Biochemist: The target is serine acetyltransferase from Bacillaceae.

Target sequence: MMRKIRDIVLFTPHRAIFLYRLSNKIYNKGWTKTAYILKSINITLNGCEISPAAKIGKNLTICHTPGIVIGDGVVIGDNAKLFQNITLGTKDGSSPEYPIVGNNVTLFCGCVIVGNVTIGDNSVIGANSVVLNSVPTNSIAVGIPATCKAKVLVS

Starting minibinder: SKKEELARKLKEQIFDLKEFSKGQLVEQEIEFFLKPILEEVNKGNHKAALSNALNLMLVVEPYKNRSERHKQIWKKMEEMAETAKEVVKQ

Structure prediction before any mutation:
């Protein structure tokens, strides 16, 4: 318990995740205004904009917080690793088209994932990549626009 | 042995690549992959180390010609992957 409190106070990524988790709990209880206040505090303290409505699985790792944007309808599975300056959102804001990110996915810095796309389990999105189409499982997606290649497994 | 000599060379290449990539756009990807590559080499899991080296190349490939520094990073990655292949062949 003392280590968790210390980590939340001292380490920006742990603080950001704590605030998101609290905001999500409060949002799910129907206290929407309070949840969005917590989102605003997270922006001010940690530089990240994570919607209370987003659904993010267990064991989230945020390597660096500044410039992360995660929209309302975003779903992220378990064991995700997020770097700074990533965007998970809609294409135009008028549609509820949000990305669905699977388990064990790594999102490198500056990547943009928008619209109704799915990122398959165990996939990696390279830095500054723009993902406009779904990415299969066990894949690496890189580029603008991103193209996919299966991960290499030497057997 | 030849395998131990090549593994030592591979570890030196990992360290060199890590230091050479500091401050560059691809630093985070390189560090993310080099950690498990080194762990796998240390455990003798040379096929897994090679897999991670090849996947690192896939992630970095879009930037291989971004600058002279990135061309040199790419060359070092190719050399590291070739050494990893030679370890697996032993």
């Amino acid at each position: 318990m003392m280590r968790k409190i210390r980590d939340i106070v001292l380490f920006t990524p742990h603080r950001a995740i704590f605030l998101y988790r609290l905001s999500n709990k409060i949002y799910n209880k129907g206290w929407t205004k309070t949840a969005y206040i917590l989102k605003s505090i997270n922006i001010t303290l940690n530089g990240c904009e994570i919607s209370p409505a987003a659904k993010i699985g267990k064991n989230l790792t945020i390597c660096h917080t500044p410039g992360i944007v995660i929209g309302d309808g975003v779903v992220i599975g378990d064991n995700a690793k997020l770097f700074q300056n990533i965007t998970l959102g809609t294409k135009d804001g008028s549609s509820p088209e949000y990305p669905i990110v699977g388990n064990n996915v790594t999102l490198f810095c500056g990547c943009v994932i928008v619209g109704n796309v799915t990122i398959g389990d165990n996939s990696v999105i390279g830095a500054n990549s723009v993902v406009l189409n779904s990415v299969p499982t066990n894949s690496i997606a890189v580029g603008i626009p991103a193209t996919c290649k299966a991960k290499v497994l030497v057997s | 042995s030849k395998k131990e000599e090549l593994a030592r060379k591979l570890k030196e290449q990992i360290f060199d690549l890590k230091e050479f990539s500091k401050g560059q756009l691809v630093e985070q990807e390189i560090e993310f992959f080099l950690k498990p590559i080194l762990e796998e080499v240390n455990k003798g899991n040379h096929k897994a180390a090679l897999s991670n080296a090849l996947n690192l190349m896939l992630v970095v490939e879009p930037y291989k010609n971004r600058s002279e520094r990135h061309k040199q990073i790419w060359k070092k990655m190719e050399e590291m992957a070739e050494t990893a292949k030679e370890v697996v062949k032993q």

Structural biologist: All structures and outcomes here are computed predictions of the binding interface, not measurements.

Biochemist: Is binding preserved in the p.Gln28Tyr/p.Ser51Ile variant?

Structural biologist: No, predicted binding is greatly reduced. Gln28, in binder helix 2, hydrogen-bonds to target His64 and Gln84, whereas tyrosine only rests against His64 and Phe83. Ser51, in helix 3, bonds to the backbone of target Val154, which isoleucine trades for nonpolar contact. Binder Lys47 and Leu50 also lose contacts. Either replacement could be responsible.

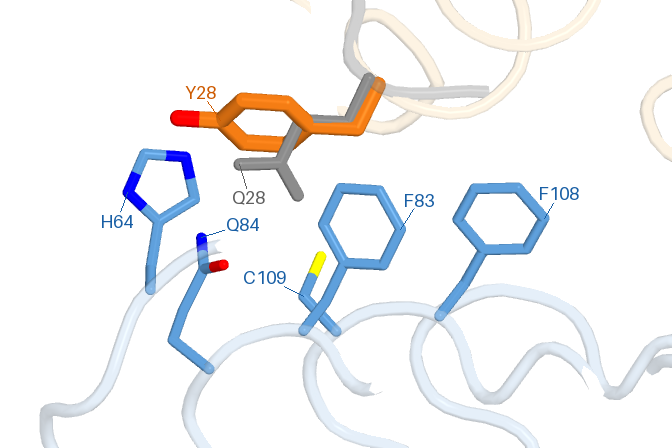
Binder p.Gln28Tyr near target His64, Phe83 and Gln84, with the old side chain gray, the new one orange and target residues blue. Throughout, dashed lines are the polar contacts of just the one model drawn; the text follows the consensus of the predictions, so the two can differ.

Biochemist: Give a verdict on p.Lys47Leu/p.Ser51Val/p.Glu61Tyr: tighter, looser or the same?

Structural biologist: Much looser, by prediction. In the parent, these helix 3 residues hydrogen-bond to the backbone of target Ser155 and Val154 and form a salt bridge with target Lys149. Removing all three polar links may be too much, but the variant cannot be placed reliably, so its contacts are unknown.

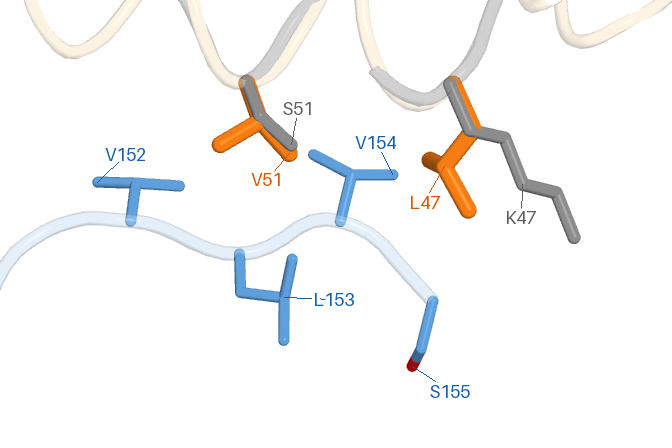
Binder p.Lys47Leu/p.Ser51Val laid onto the parent's pose beside target Val152 to Ser155.

Biochemist: Were the binder to carry p.Ser51Gly, how would it fare against the parent?

Structural biologist: Likely worse. Glycine loses the hydrogen bond to target Val154 and only grazes Val152 and Val154, while binder Lys47 and Leu50 lose contacts with the target's tail. I infer that serine helps hold that tail against helix 3, which glycine may also loosen.

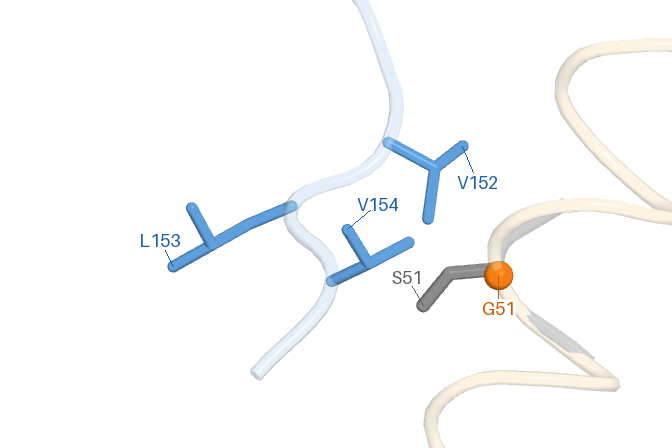
Binder p.Ser51Gly beside target Val152, Leu153 and Val154.

Biochemist: Is p.Ser51Thr/p.Val59Ala going to bind the target worse?

Structural biologist: Yes, far worse in the prediction. Threonine keeps the bond to target Val154 and adds contact with Leu153. Further along helix 3, Val59 sits against target Ile140, which alanine scarcely reaches. Binder Gln28 also loses target His64, and binder Phe33 loses target Phe108. Lost hydrophobic filling is plausible, but threonine's extra bulk could contribute too.

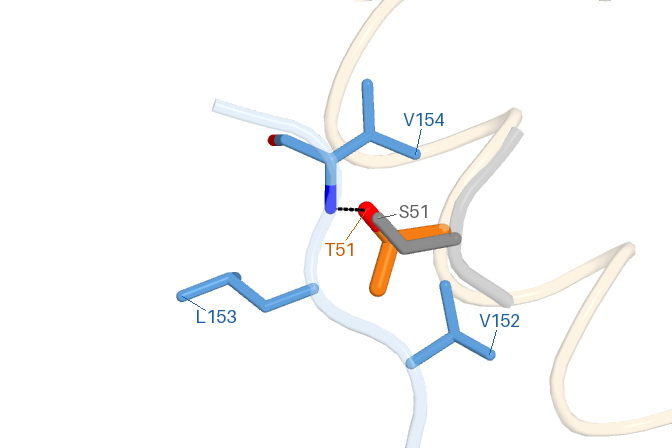
Binder p.Ser51Thr beside target Val152, Leu153 and Val154.

Biochemist: Can p.Asn55Tyr be regarded as beneficial for engaging the target?

Structural biologist: No, it is predicted to be strongly detrimental. Asn55, in helix 3, nestles against target Ile140, Lys151 and Val152 and bonds to the Val152 backbone. Tyrosine retains the bond, but both it and binder Leu54 lose their packing with Val152, and binder Glu61 loses its salt bridge. The ring seems too large for this spot.

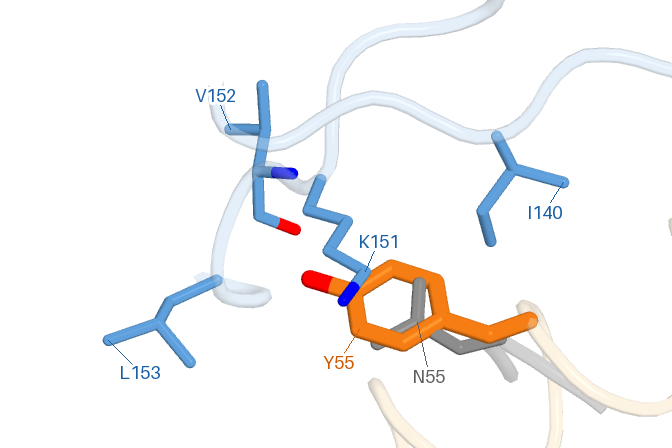
Binder p.Asn55Tyr among target Ile140, Lys151 and Val152.

Biochemist: Does binding hold up with p.Val59Met?

Structural biologist: No, predicted binding is reduced. Valine contacts only target Ile140, while methionine also reaches Phe108, Val124 and Val142, and binder Tyr63 gains contact with Val142. However, binder Phe33 loses target Phe108, and binder Gln28 loses its bond to target His64. The long side chain may gain its contacts at the expense of helix 2.

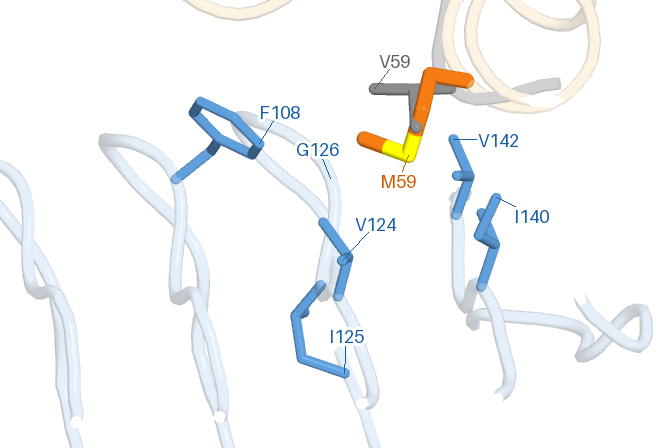
Binder p.Val59Met among target Phe108, Val124, Ile140 and Val142.

Biochemist: Tighter, looser or the same for p.Leu54His/p.Val59Arg/p.Glu61Leu?

Structural biologist: Predicted to be much looser, with no dependable binding pose. In the parent, Leu54 and Val59 cover target Val152 and Ile140, and Glu61 pairs with target Lys149. Histidine and arginine would bring polar groups to hydrophobic surfaces, and leucine cannot form a salt bridge, but their separate costs are unknown.

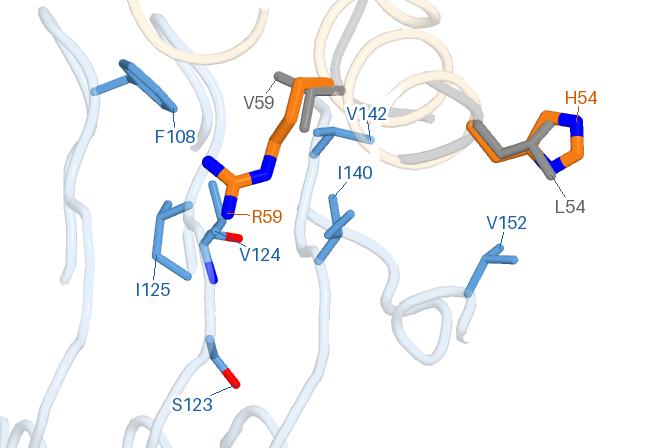
Binder p.Leu54His/p.Val59Arg laid onto the parent's pose near target Phe108, Val124, Ile140 and Val152.

Biochemist: How would a binder carrying p.Pro36Glu/p.Glu61Asp compare with the parent?

Structural biologist: Likely better, and it becomes the new parent. Position 36, in helix 2, has no persistent target contact with either residue. The shorter Asp61 gives up the salt bridge and only brushes target Lys149. The contacts don't explain the gain. Removing a proline could steady the helix, but neither replacement appears alone.

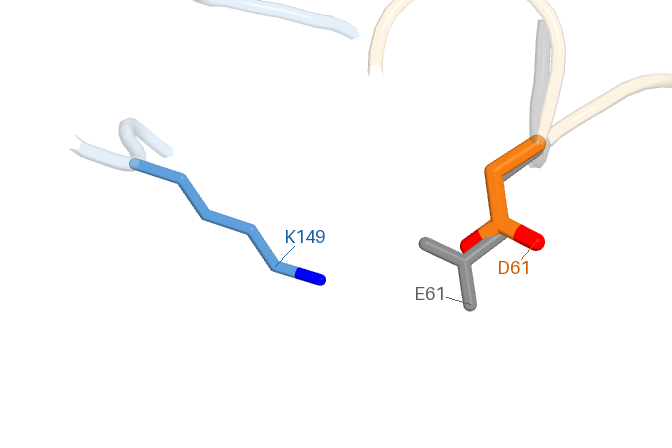
Binder p.Glu61Asp beside target Lys149.

Biochemist: Will p.Pro62Arg bind worse?

Structural biologist: No, it is predicted to bind better, and it is carried forward. Pro62, in helix 3, lies against target Val142. Arginine keeps that contact and hydrogen-bonds to the backbone of target Ala127, while binder Tyr63 loses its own bond there. Arginine probably suits the site because its long stem can cover the valine while its polar tip reaches the loop.

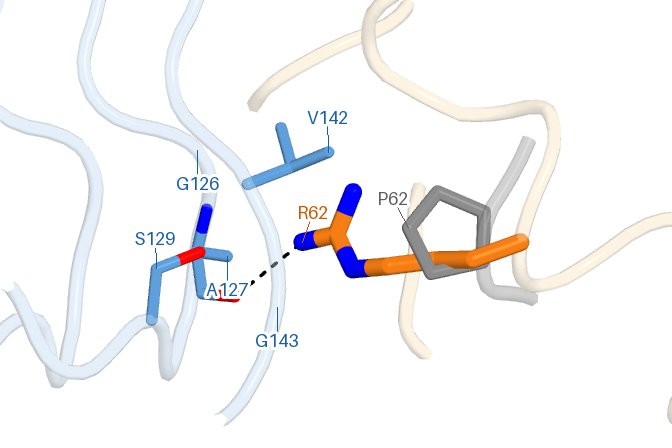
Binder p.Pro62Arg near target Ala127 and Val142.

Biochemist: Is p.Glu29Asn/p.Ser51Asn/p.Tyr63Arg beneficial?

Structural biologist: No, it is highly detrimental in the prediction. In the parent, Glu29 of helix 2 touches target Phe108 and bonds to the Ala127 backbone, Ser51 bonds to target Val154, and Tyr63 only skims target Ala127 and Asn128. Two separate anchors may be disturbed, but without a trustworthy pose I can't tell which replacement matters.

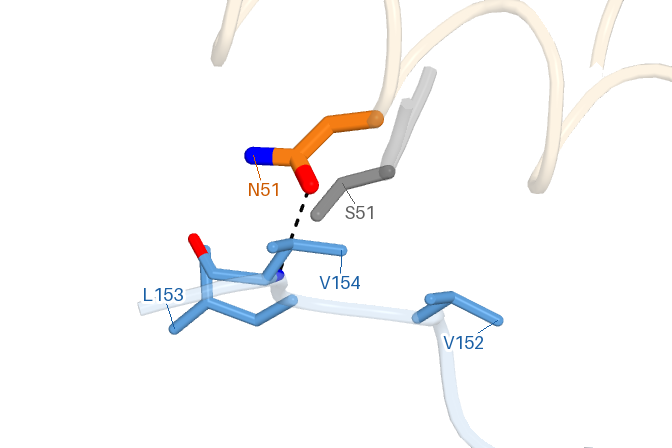
Binder p.Ser51Asn beside target Val152, Leu153 and Val154.

Biochemist: Is binding preserved with p.Lys47Arg?

Structural biologist: Yes, predicted binding is essentially preserved, and the parent keeps its lysine. Both residues lie along target Val154 and Ser155 and hydrogen-bond to the Ser155 backbone. Either long, positively charged side chain appears to serve at this end of the target chain.

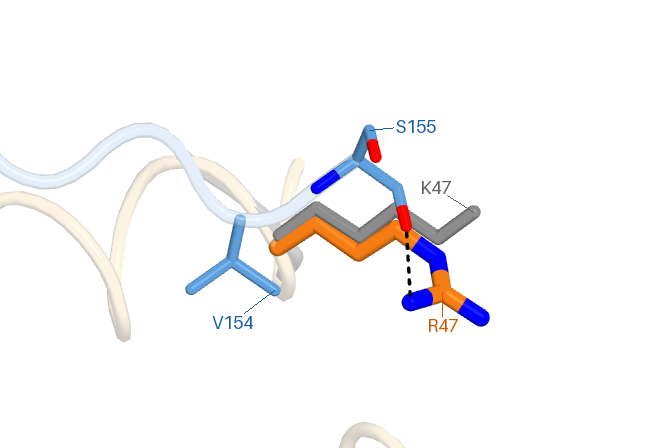
Binder p.Lys47Arg beside target Val154 and Ser155.

Biochemist: What is the verdict on p.Val26Gly/p.Val59Leu/p.His70Gln?

Structural biologist: Tighter, as modelled, so this becomes the parent. Position 26, in a loop, and position 70, in helix 4, have no lasting target contact before or after. Leu59 keeps target Ile140 and adds Phe108 and Val124, and binder Gln28 gains target Cys109. Unlike methionine, leucine leaves binder Phe33 against Phe108. It may fill this hydrophobic patch more comfortably, though the other two replacements could share the credit.

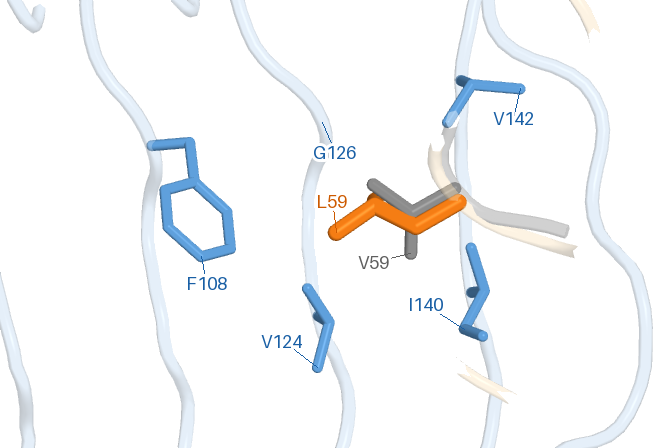
Binder p.Val59Leu among target Phe108, Val124 and Ile140.

Biochemist: Were the binder to carry p.Lys47Tyr/p.Leu50Ile/p.Ser51Ile, how would it fare?

Structural biologist: Likely far worse than the parent. Lys47 and Leu50 both rest against target Val154, but Tyr47 and Ile50 make no stable contact. Ile51 touches target Val152 and Val154, yet the backbone bonds to Val154 and Ser155 are both gone. Binder Phe32 also loses target Thr106. Together, the replacements seem to weaken the hold on the target's tail.

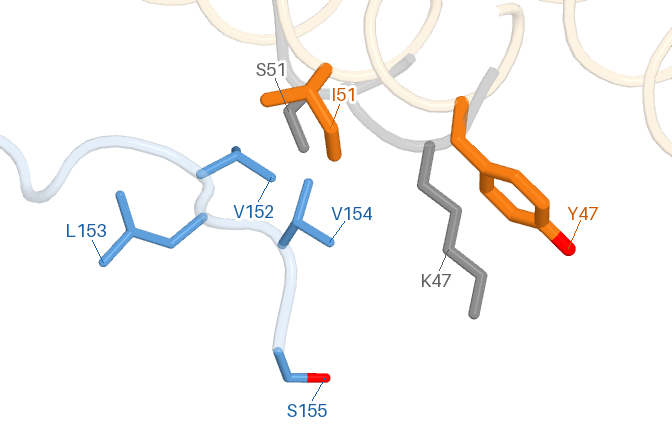
Binder p.Lys47Tyr/p.Ser51Ile beside target Val152 to Ser155.

Biochemist: Is p.Lys47Leu on its own going to bind worse?

Structural biologist: Yes, the prediction is worse. Leucine still touches target Val154 and Ser155, but cannot make lysine's hydrogen bond to the Ser155 backbone. Since arginine keeps that bond and performs about as well as lysine, the polar, charged tip probably matters here.

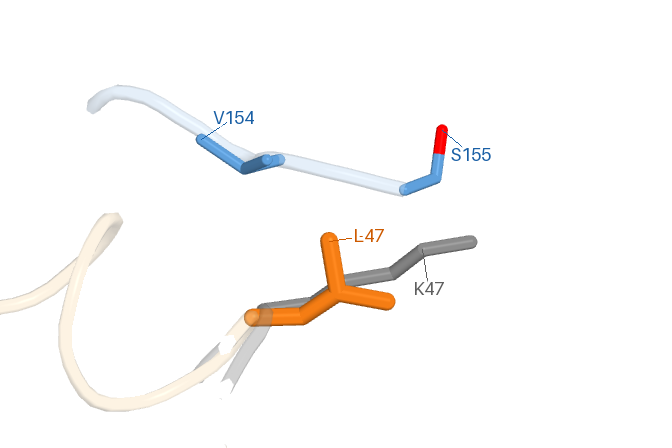
Binder p.Lys47Leu beside target Val154 and Ser155.

Biochemist: Can p.Glu29Lys be regarded as beneficial?

Structural biologist: No, it is predicted to be severely detrimental. Lysine still lies against target Phe108 and Ala127, but the hydrogen bond to the Ala127 backbone disappears. Glutamate can accept a bond from a backbone NH, whereas lysine's tip can only donate. The reversed charge may also sit poorly near binder Arg62, which reaches the same target residue.

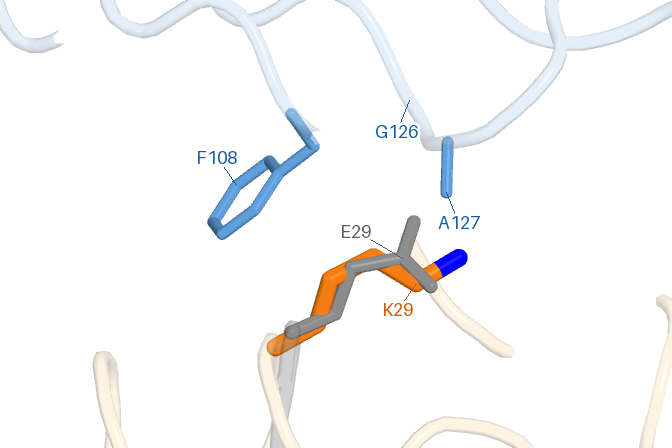
Binder p.Glu29Lys near target Phe108, Gly126 and Ala127.

Biochemist: Which design is best overall?

Structural biologist: The one carrying p.Val26Gly/p.Pro36Glu/p.Val59Leu/p.Glu61Asp/p.Pro62Arg/p.His70Gln. It is predicted to bind far better than the start, with a confidently modelled interface.

Final sequence: SKKEELARKLKEQIFDLKEFSKGQLGEQEIEFFLKEILEEVNKGNHKAALSNALNLMLLVDRYKNRSERQKQIWKKMEEMAETAKEVVKQ

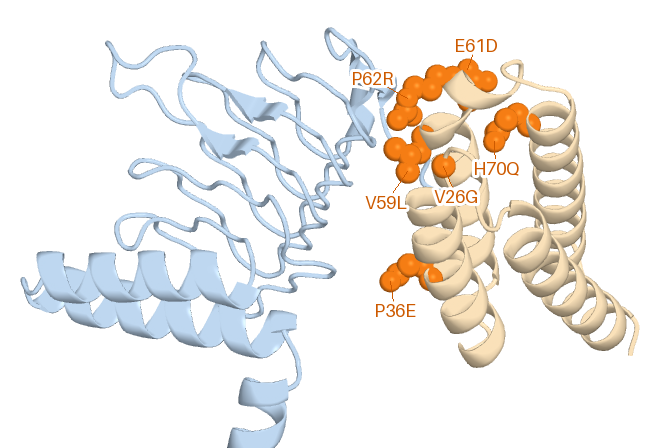
The whole final complex, with the target pale blue, the binder pale orange and side chains that differ from the start as orange spheres.

Biochemist: What does this target want from a binder?

Structural biologist: The predictions favor hydrophobic packing framed by hydrogen bonds to the target's backbone. Along the target's tail, binder helix 3 does best with lysine or arginine at 47 for Ser155, serine at 51 for Val154 and a compact asparagine at 55 for Val152. Binder Leu50, Leu54 and Leu58 cover target Val154, Val152 and Ile140, and Leu59 bridges target Phe108, Val124 and Ile140.

At target Ala127, the predictions favor glutamate at binder position 29 and arginine at 62. Nearby, binder Gln28 bonds to target Gln84, and binder Phe32 and Phe33 supply aromatic contact with target Phe108, though those two phenylalanines are never varied. The salt bridge to target Lys149 appears dispensable.

The predictions argue against leucine at binder position 47, glycine at 51, tyrosine at 55, methionine at 59 and lysine at 29. Larger residues at 51 also appear only in poorer variants, though always alongside other replacements. Extra contact is no sure gain when it costs a hydrogen bond or a neighbor's packing.